The target is a TlpA disulfide reductase family protein from Metabacillus fastidiosus. The site was a largely hydrophobic surface made mostly of loops, and the binder was a nanobody (VHH).

Target sequence: MKKIMTAFLFFTIMLSTEAQAFAENGEAIDFELNTIDGHSKKLSDYKEKIVILNFWTSWCEYCYEEMMELNALYHEADKTEVELLAINITSQERSEEDVRHFVRVNKMTFPVLLDKKGEVMKKYRILGIPTTIIIDEEGMIKKTMFGPVTKKVIEEEIKK

Starting nanobody: QVQLQESGGGVVGPGGSLRLACAFSGRVEGIFFIAWFRQTPGEERDFVAAIARHSRLISYGDFVEGRFTITRDNAKNTVNLQMNFLKPEDTADYYCAAFVYVSKGTTEEYWGQGTQVTVSS

Predicted complex (target, then binder):
């Protein structure tokens, strides 16, 4: 009992420390951004839904790789329970026309929000793209995933 | 697949400065960002700073309060942490870590061995 507990605590502490340092399970920080179509959206508008935040740029090769998966996820999702918000790091873009071109080419049908000042990327400590954050119905950050994601991986995390 | 080596730790008086370096090698193409963490014995690791591999994205832990600056040199595969105005509470082992994309929506973490920073009171 004590020997097993000691080994478990050592292993748990090491894993917990690394996960806790970056994937903090804290309250999601509210924000308000305009969509590419000019409509204002707040994160708090989606209370009681699971919210998937996807941070991306038009020059990001891995962001291209995941767009088909995100389109499929959004198309199949129950919009009364799940929302997908694609947050463009507009402060890192060459132009908004590049963003509009990316949206057209990839046929993105989910909301595209423009972080023109980079304030939302800073609040969420976005350090690489793409980054996907899953927020639960209570507004708590459930998971942060770095790199391109698949529909299946996101669905598995939602069901946990 | 990614090796990291920290250097630049040492002993300094309060208000002093140190410059830490993190050299990384191996399969570096998948690195999304490099980060610094610190740890005192018996405590969880604290986030210190992080810098993206290929963009201007930088983040600092709240306790840094403008005292530290993270930079990178992609030609040398290094990330540096300039630490100014050091306090005794900055005493810790400092680790760099690389966060690497792996297929199937997962990432891997690679850690260095750490470098000790001691700020004498």
């Amino acid at each position: 009992m004590k020997k097993i507990m000691t080994a478990f605590l050592f292993f748990t502490i090491m894993l917990s420390t690394e996960a806790q340092a970056f994937a903090e399970n804290g309250e999601a920080i509210d924000f308000e951004l305009n969509t590419i179509d000019g409509h204002s959206k707040k994160l708090s508008d989606y209370k009681e839904k699971i919210v998937i935040l996807n941070f991306w740029t038009s020059w990001c090769e891995y962001c291209y790789e995941e767009m088909m998966e995100l389109n499929a996820l959004y198309h199949e999702a129950d919009k009364t329970e799940v929302e997908l918000l694609a947050i463009n790091i507009t402060s890192q873009e060459r132009s908004e026309e590049d963003v509009r071109h990316f949206v057209r080419v990839n046929k993105m049908t989910f909301p595209v929000l423009l972080d023109k000042k980079g304030e939302v990327m800073k609040k969420y400590r976005i350090l690489g793209i793409p980054t996907t954050i899953i927020i639960d119905e209570e507004g708590m950050i459930k998971k942060t995933m770095f790199g391109p994601v698949t529909k299946k991986v996101i669905e598995e995390e939602i069901k946990k | 697949q990614v090796q990291l080596q920290e250097s630049g730790g040492g002993v300094v008086g309060p208000g002093g400065s140190l410059r830490l370096a993190c050299a990384f090698s191996g399969r570096v193409e998948g690195i999304f960002f490099i980060a610094w963490f610190r740890q005192t014995p018996g405590e969880e690791r604290d986030f210190v700073a992080a810098i993206a591999r290929h963009s201007r994205l930088i983040s600092y832990g709240d306790f840094v309060e403008g005292r530290f600056t993270i930079t990178r040199d992609n030609a040398k595969n290094t990330v540096n942490l300039q630490m100014n105005f050091l306090k005794p509470e900055d005493t810790a082992d400092y680790y760099c870590a690389a966060f690497v994309y792996v297929s199937k929506g997962t990432t891997e973490e690679y850690w260095g061995q750490g470098t000790q920073v001691t700020v004498s009171s």

Residues are numbered sequentially along each chain, not by an antibody scheme. All structures and binding effects here were computed, and only experiments could confirm them.

In the starting model, the binder's Phe32 and Phe33 lay against a target patch that included Leu127, Ile129 and Phe146. CDR2 reached the target's Trp59 and Met121, while CDR3 covered its Phe146 to Pro148.

## Candidate 1

Changing the binder's leucine 57 to serine, in CDR2, gave a predicted loss of binding. Leucine had rested against the target's Met121, and a small polar side chain probably could not replace that hydrophobic contact. The variant could not be placed reliably, so its contacts were uncertain. The starting design remained the running best.

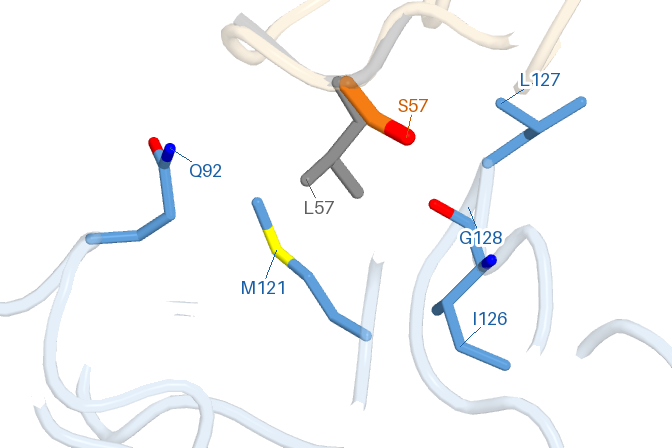
Leucine 57 (old, gray) to serine (new, orange), overlaid on the earlier pose, with target residues including Met121 and Leu127 in blue. In every panel, a dashed line is a polar contact in that particular model; the text counts only contacts that most of the models share.

## Candidate 2

Lysine 104 to proline, in CDR3, was predicted to boost binding. Lysine had only grazed the target's Val153, whereas proline settled against Val149, Thr150 and Val153. Its compact ring plausibly suited this mostly nonpolar patch and may have steadied the loop. This candidate became the running best.

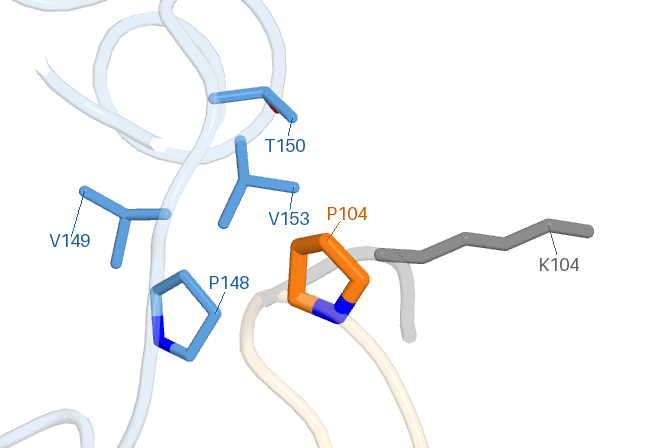
Lysine 104 to proline, beside target Val149, Thr150 and Val153.

## Candidate 3

In CDR1, phenylalanine 32 to valine left predicted binding about the same. The ring had touched the target's Gly128, Ile129, Phe146 and Gly147, while valine reached only Phe146. The wider coverage apparently added little, though the running best kept phenylalanine.

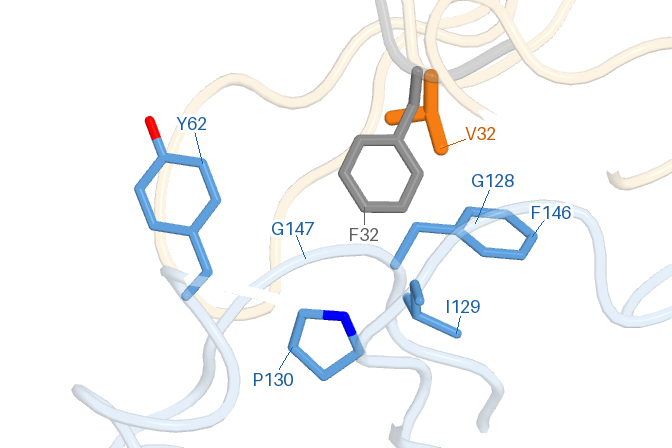
Phenylalanine 32 to valine, with target Gly128, Ile129, Phe146 and Gly147.

## Candidate 4

Leucine 57 to arginine brought a large predicted loss and was discarded. In the running best, leucine now lay against the target's Met121, Ile126, Leu127 and Gly128; arginine retained only Met121 and Leu127. Placing a charge in these nonpolar surroundings, with no salt bridge to compensate, was probably costly.

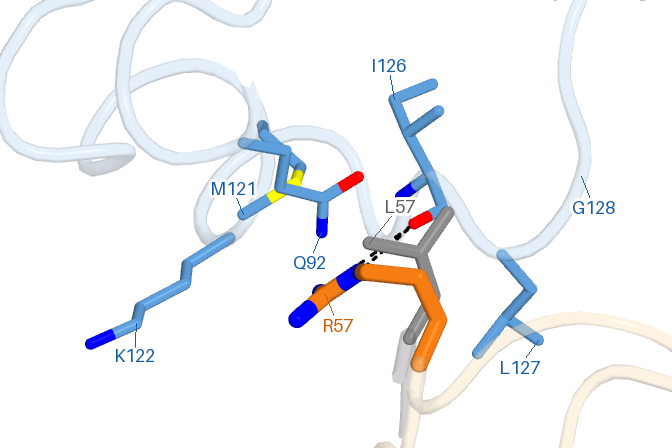
Leucine 57 to arginine, near target Met121, Ile126, Leu127 and Gly128.

## Candidate 5

Switching proline 104 to isoleucine was predicted to diminish binding, so proline stayed. Isoleucine held the target's Val149 and Thr150 but lost Val153. Elsewhere, binder Tyr101 gained contact with target Tyr62, and binder Glu109 came against the similarly charged target Glu18. Poorer fit, a looser loop or that repulsion could each have contributed.

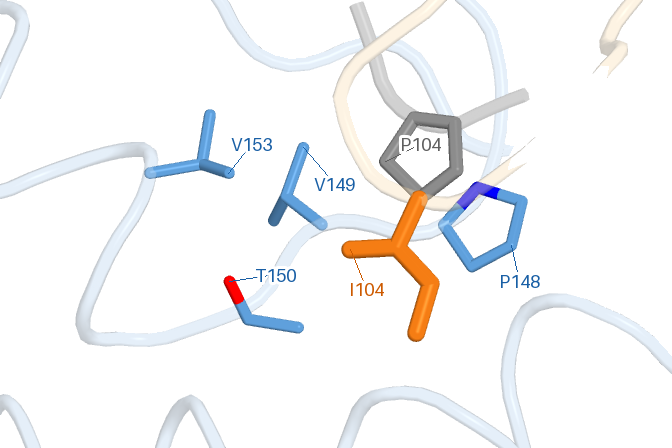
Proline 104 to isoleucine, beside target Val149, Thr150 and Val153.

## Candidate 6

Shortening leucine 57 to valine made no appreciable difference to predicted binding and was not adopted. The binder shifted, and valine kept the target's Leu127 while trading Met121, Ile126 and Gly128 for Ile129. Unlike serine or arginine, a smaller hydrophobic residue seemed an adequate substitute.

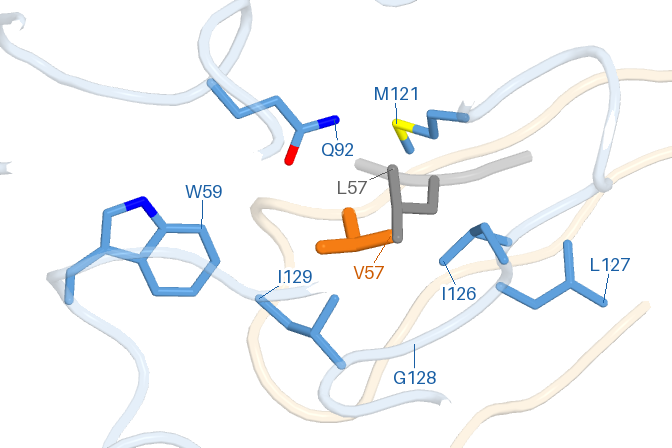
Leucine 57 to valine, with target Met121, Leu127 and Ile129.

## Candidate 7

Phenylalanine 33 to methionine, in CDR1, produced a predicted loss. Methionine kept the target's Leu127 but exchanged Phe146 for Gly128. The binder moved, and its Phe32 came away from target Gly128, Ile129 and Gly147. The rigid ring, which was retained, may have helped position its neighbor as well as making contacts itself.

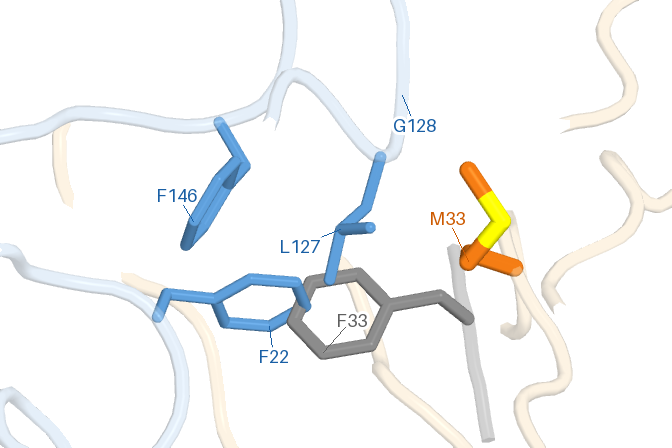
Phenylalanine 33 to methionine, near target Leu127, Gly128 and Phe146.

## Candidate 8

In CDR3, glycine 105 to arginine was predicted to diminish binding and was dropped. Glycine had just brushed the target's Met145 and Val153. Arginine formed salt bridges with target Glu156 and Glu157 but also approached the positive Lys160. The binder shifted, and its Pro104 lost target Thr150. Repulsion and disturbed packing apparently outweighed the new bridges.

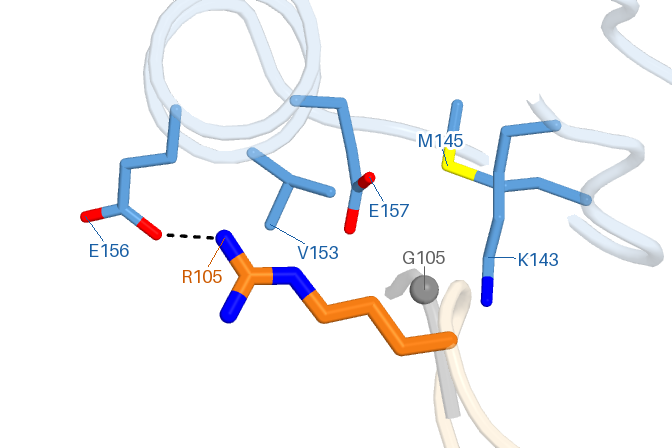
Glycine 105 to arginine, with target Met145, Val153, Glu156 and Glu157.

## Candidate 9

Changing threonine 107 to leucine, also in CDR3, led to a predicted loss, and threonine stayed. Both residues lay against the target's Phe146, and binder Glu109 even gained hydrogen bonds to the backbone of target Glu18 and Ala19. The contacts did not explain this result.

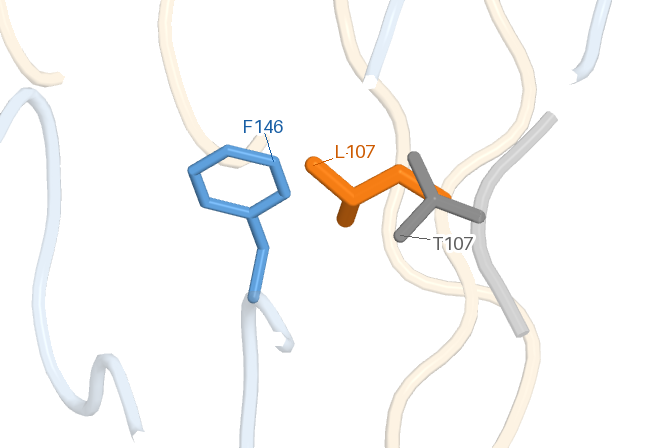
Threonine 107 to leucine, beside target Phe146.

## Candidate 10

Glutamate 109 to threonine was predicted to be roughly neutral and was not carried forward. The CDR3 glutamate had leaned on the target's Ala19, which threonine scarcely reached. That contact probably contributed little.

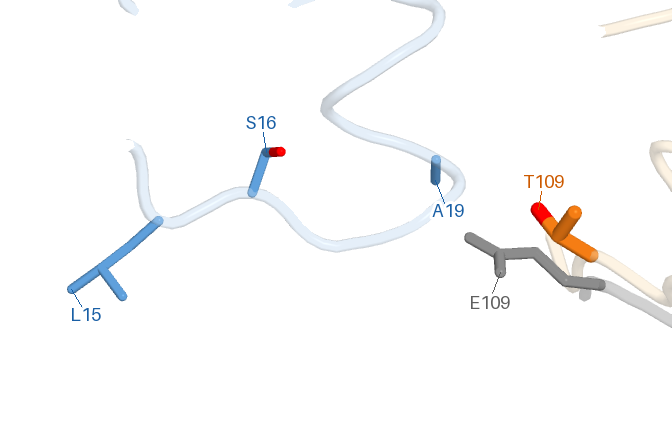
Glutamate 109 to threonine, near target Leu15, Ser16 and Ala19.

## Candidate 11

Enlarging alanine 50 to leucine, in CDR2, caused a large predicted loss. Alanine's methyl group had sat against the target's Leu127, perhaps with no room for more bulk, although the variant yielded no trustworthy bound arrangement in which to check this. Alanine was kept.

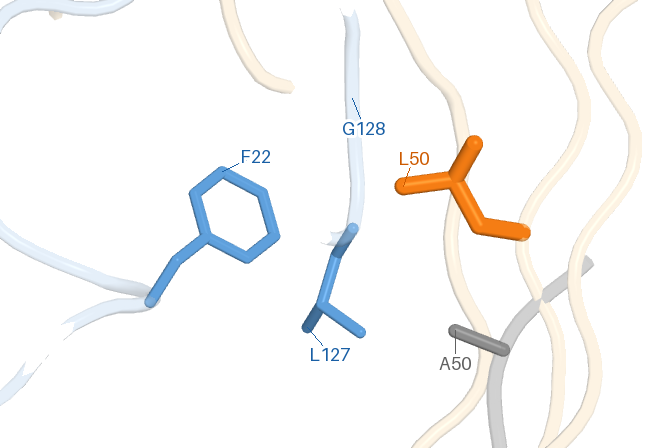
Alanine 50 to leucine, with target Phe22, Leu127 and Gly128.

## Candidate 12

With tyrosine 101 to phenylalanine, in CDR3, predicted binding hardly moved. Either ring covered the target's Gly147 and Pro148, suggesting that the hydroxyl was dispensable. The running best kept tyrosine.

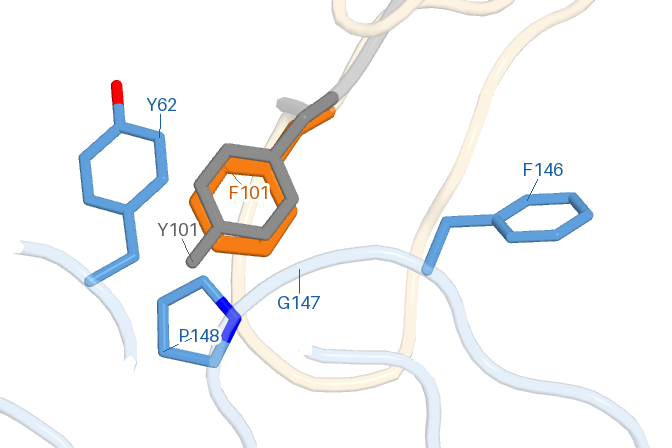
Tyrosine 101 to phenylalanine, beside target Gly147 and Pro148.

## Candidate 13

Proline 104 to valine registered a predicted loss and was set aside. Valine touched the same target residues, Val149, Thr150 and Val153, so the contacts alone offered no explanation. Taken with the isoleucine result, this suggested that proline's ring shape or backbone constraint mattered beyond simple hydrophobicity.

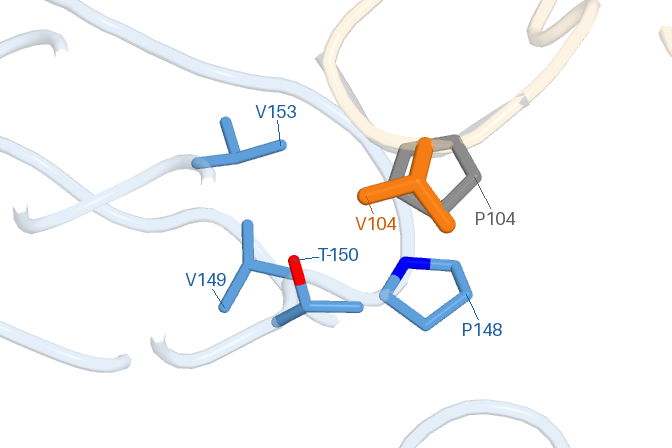
Proline 104 to valine, with target Val149, Thr150 and Val153.

## Candidate 14

Leucine 57 to phenylalanine delivered a predicted gain. The ring kept the target's Met121, Leu127 and Gly128, gave up Ile126, and added Trp59, Ile89, Gln92 and Ile129. Binder Phe33 took over target Gly128 from Phe32, and binder Phe99 met target Phe146. A broad, uncharged ring probably filled this hydrophobic region more completely than leucine or valine. Phe57 joined Pro104 in the running best.

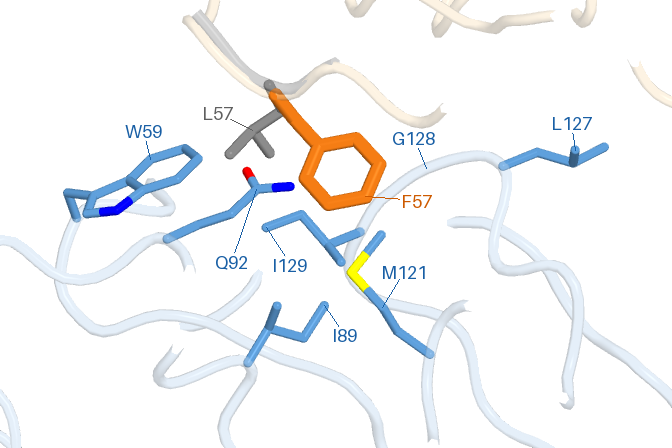
Leucine 57 to phenylalanine, with the old binder overlaid on the new pose, among target Trp59, Ile89, Gln92, Met121 and Ile129.

## Candidate 15

Glycine 105 to proline was predicted to diminish binding sharply, so glycine remained. It had skimmed the target's Lys143, Met145 and Val153, whereas proline pressed on Met145. The binder shifted, its Phe57 gaining target Ile126 and its Pro104 losing target Thr150. Arginine had cost that same Thr150 contact, suggesting that glycine's small size or backbone freedom let the neighboring proline seat properly.

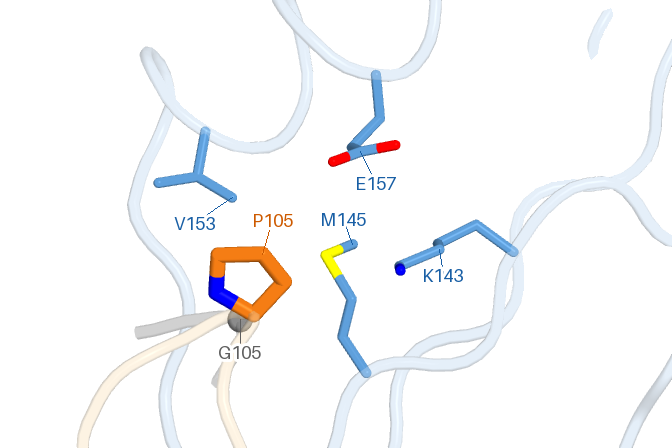
Glycine 105 to proline, near target Lys143, Met145 and Val153.

## Candidate 16

Tyrosine 101 to phenylalanine, now tried alongside Phe57, left predicted binding essentially level. This time tyrosine had a hydrogen bond to the backbone of target Pro148, which phenylalanine lost while still covering Gly147 and Pro148. The bond seemed worth little, perhaps because water could replace it. Tyrosine again stayed.

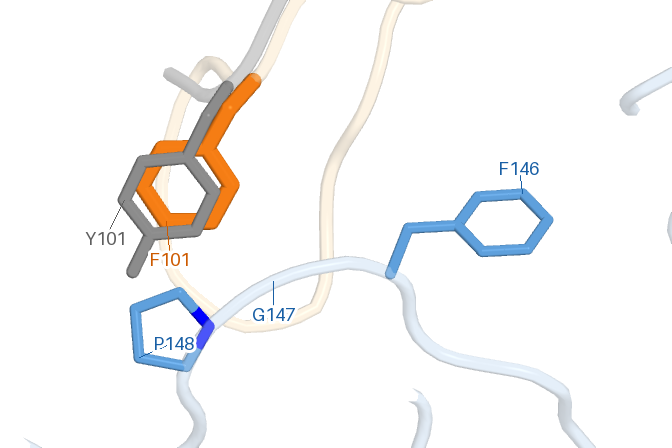
Tyrosine 101 to phenylalanine, with target Phe146, Gly147 and Pro148.

## Candidate 17

In CDR2, arginine 56 to proline yielded a predicted gain and entered the running best. Both residues rested on the target's Trp59, so no new partner accounted for the difference. Proline may have fitted the aromatic face better, or stiffened the loop carrying the binder's Phe57.

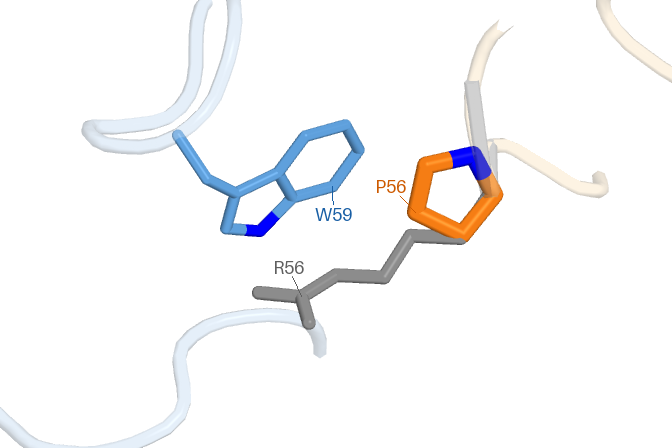
Arginine 56 to proline, beside target Trp59.

## The overall best and its lessons

Candidate 17 was the overall best, combining arginine 56 to proline, leucine 57 to phenylalanine and lysine 104 to proline. It showed a large predicted gain over the start, with a confidently modelled interface.

Final nanobody: QVQLQESGGGVVGPGGSLRLACAFSGRVEGIFFIAWFRQTPGEERDFVAAIARHSPFISYGDFVEGRFTITRDNAKNTVNLQMNFLKPEDTADYYCAAFVYVSPGTTEEYWGQGTQVTVSS

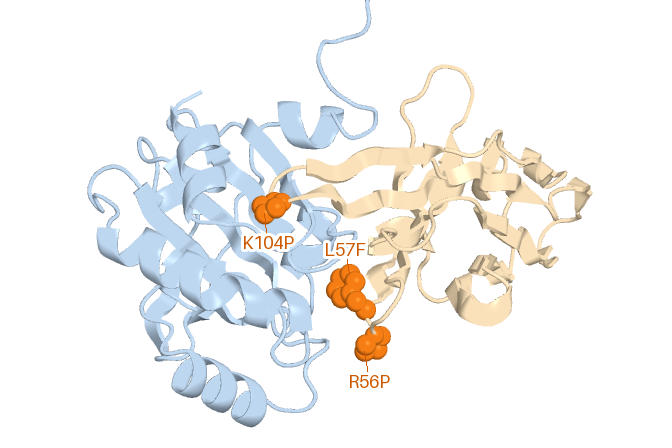
The final complex, with the target pale blue, the binder pale orange and the side chains that differ from the start as orange spheres.

The predictions favored a hydrophobic center with a proline in each flanking loop. In the center, the binder's aromatic Phe33 and small Ala50 met target Leu127, while its Phe32, Phe33, Phe99 and Thr107 gathered around target Phe146. In CDR2, the preferred pair was proline at 56, against target Trp59, and a large nonpolar ring at 57, reaching from Trp59 to Met121 and Ile129. In CDR3, it was proline at 104, against target Val149, Thr150 and Val153, followed by glycine at 105.

The final model also had polar links that no edit tested directly: binder Asp46 formed a salt bridge with target Arg125, and binder Ile58 and Ser59 hydrogen-bonded to target Gln92 and Ile126, respectively. Binder positions 32, 101 and 109 tolerated the replacements tried. The predictions argued against a small polar or positively charged residue at 57, extra bulk at 50, a flexible chain in place of the ring at 33, leucine at 107, and disturbing the proline and glycine at 104 and 105, even to gain salt bridges.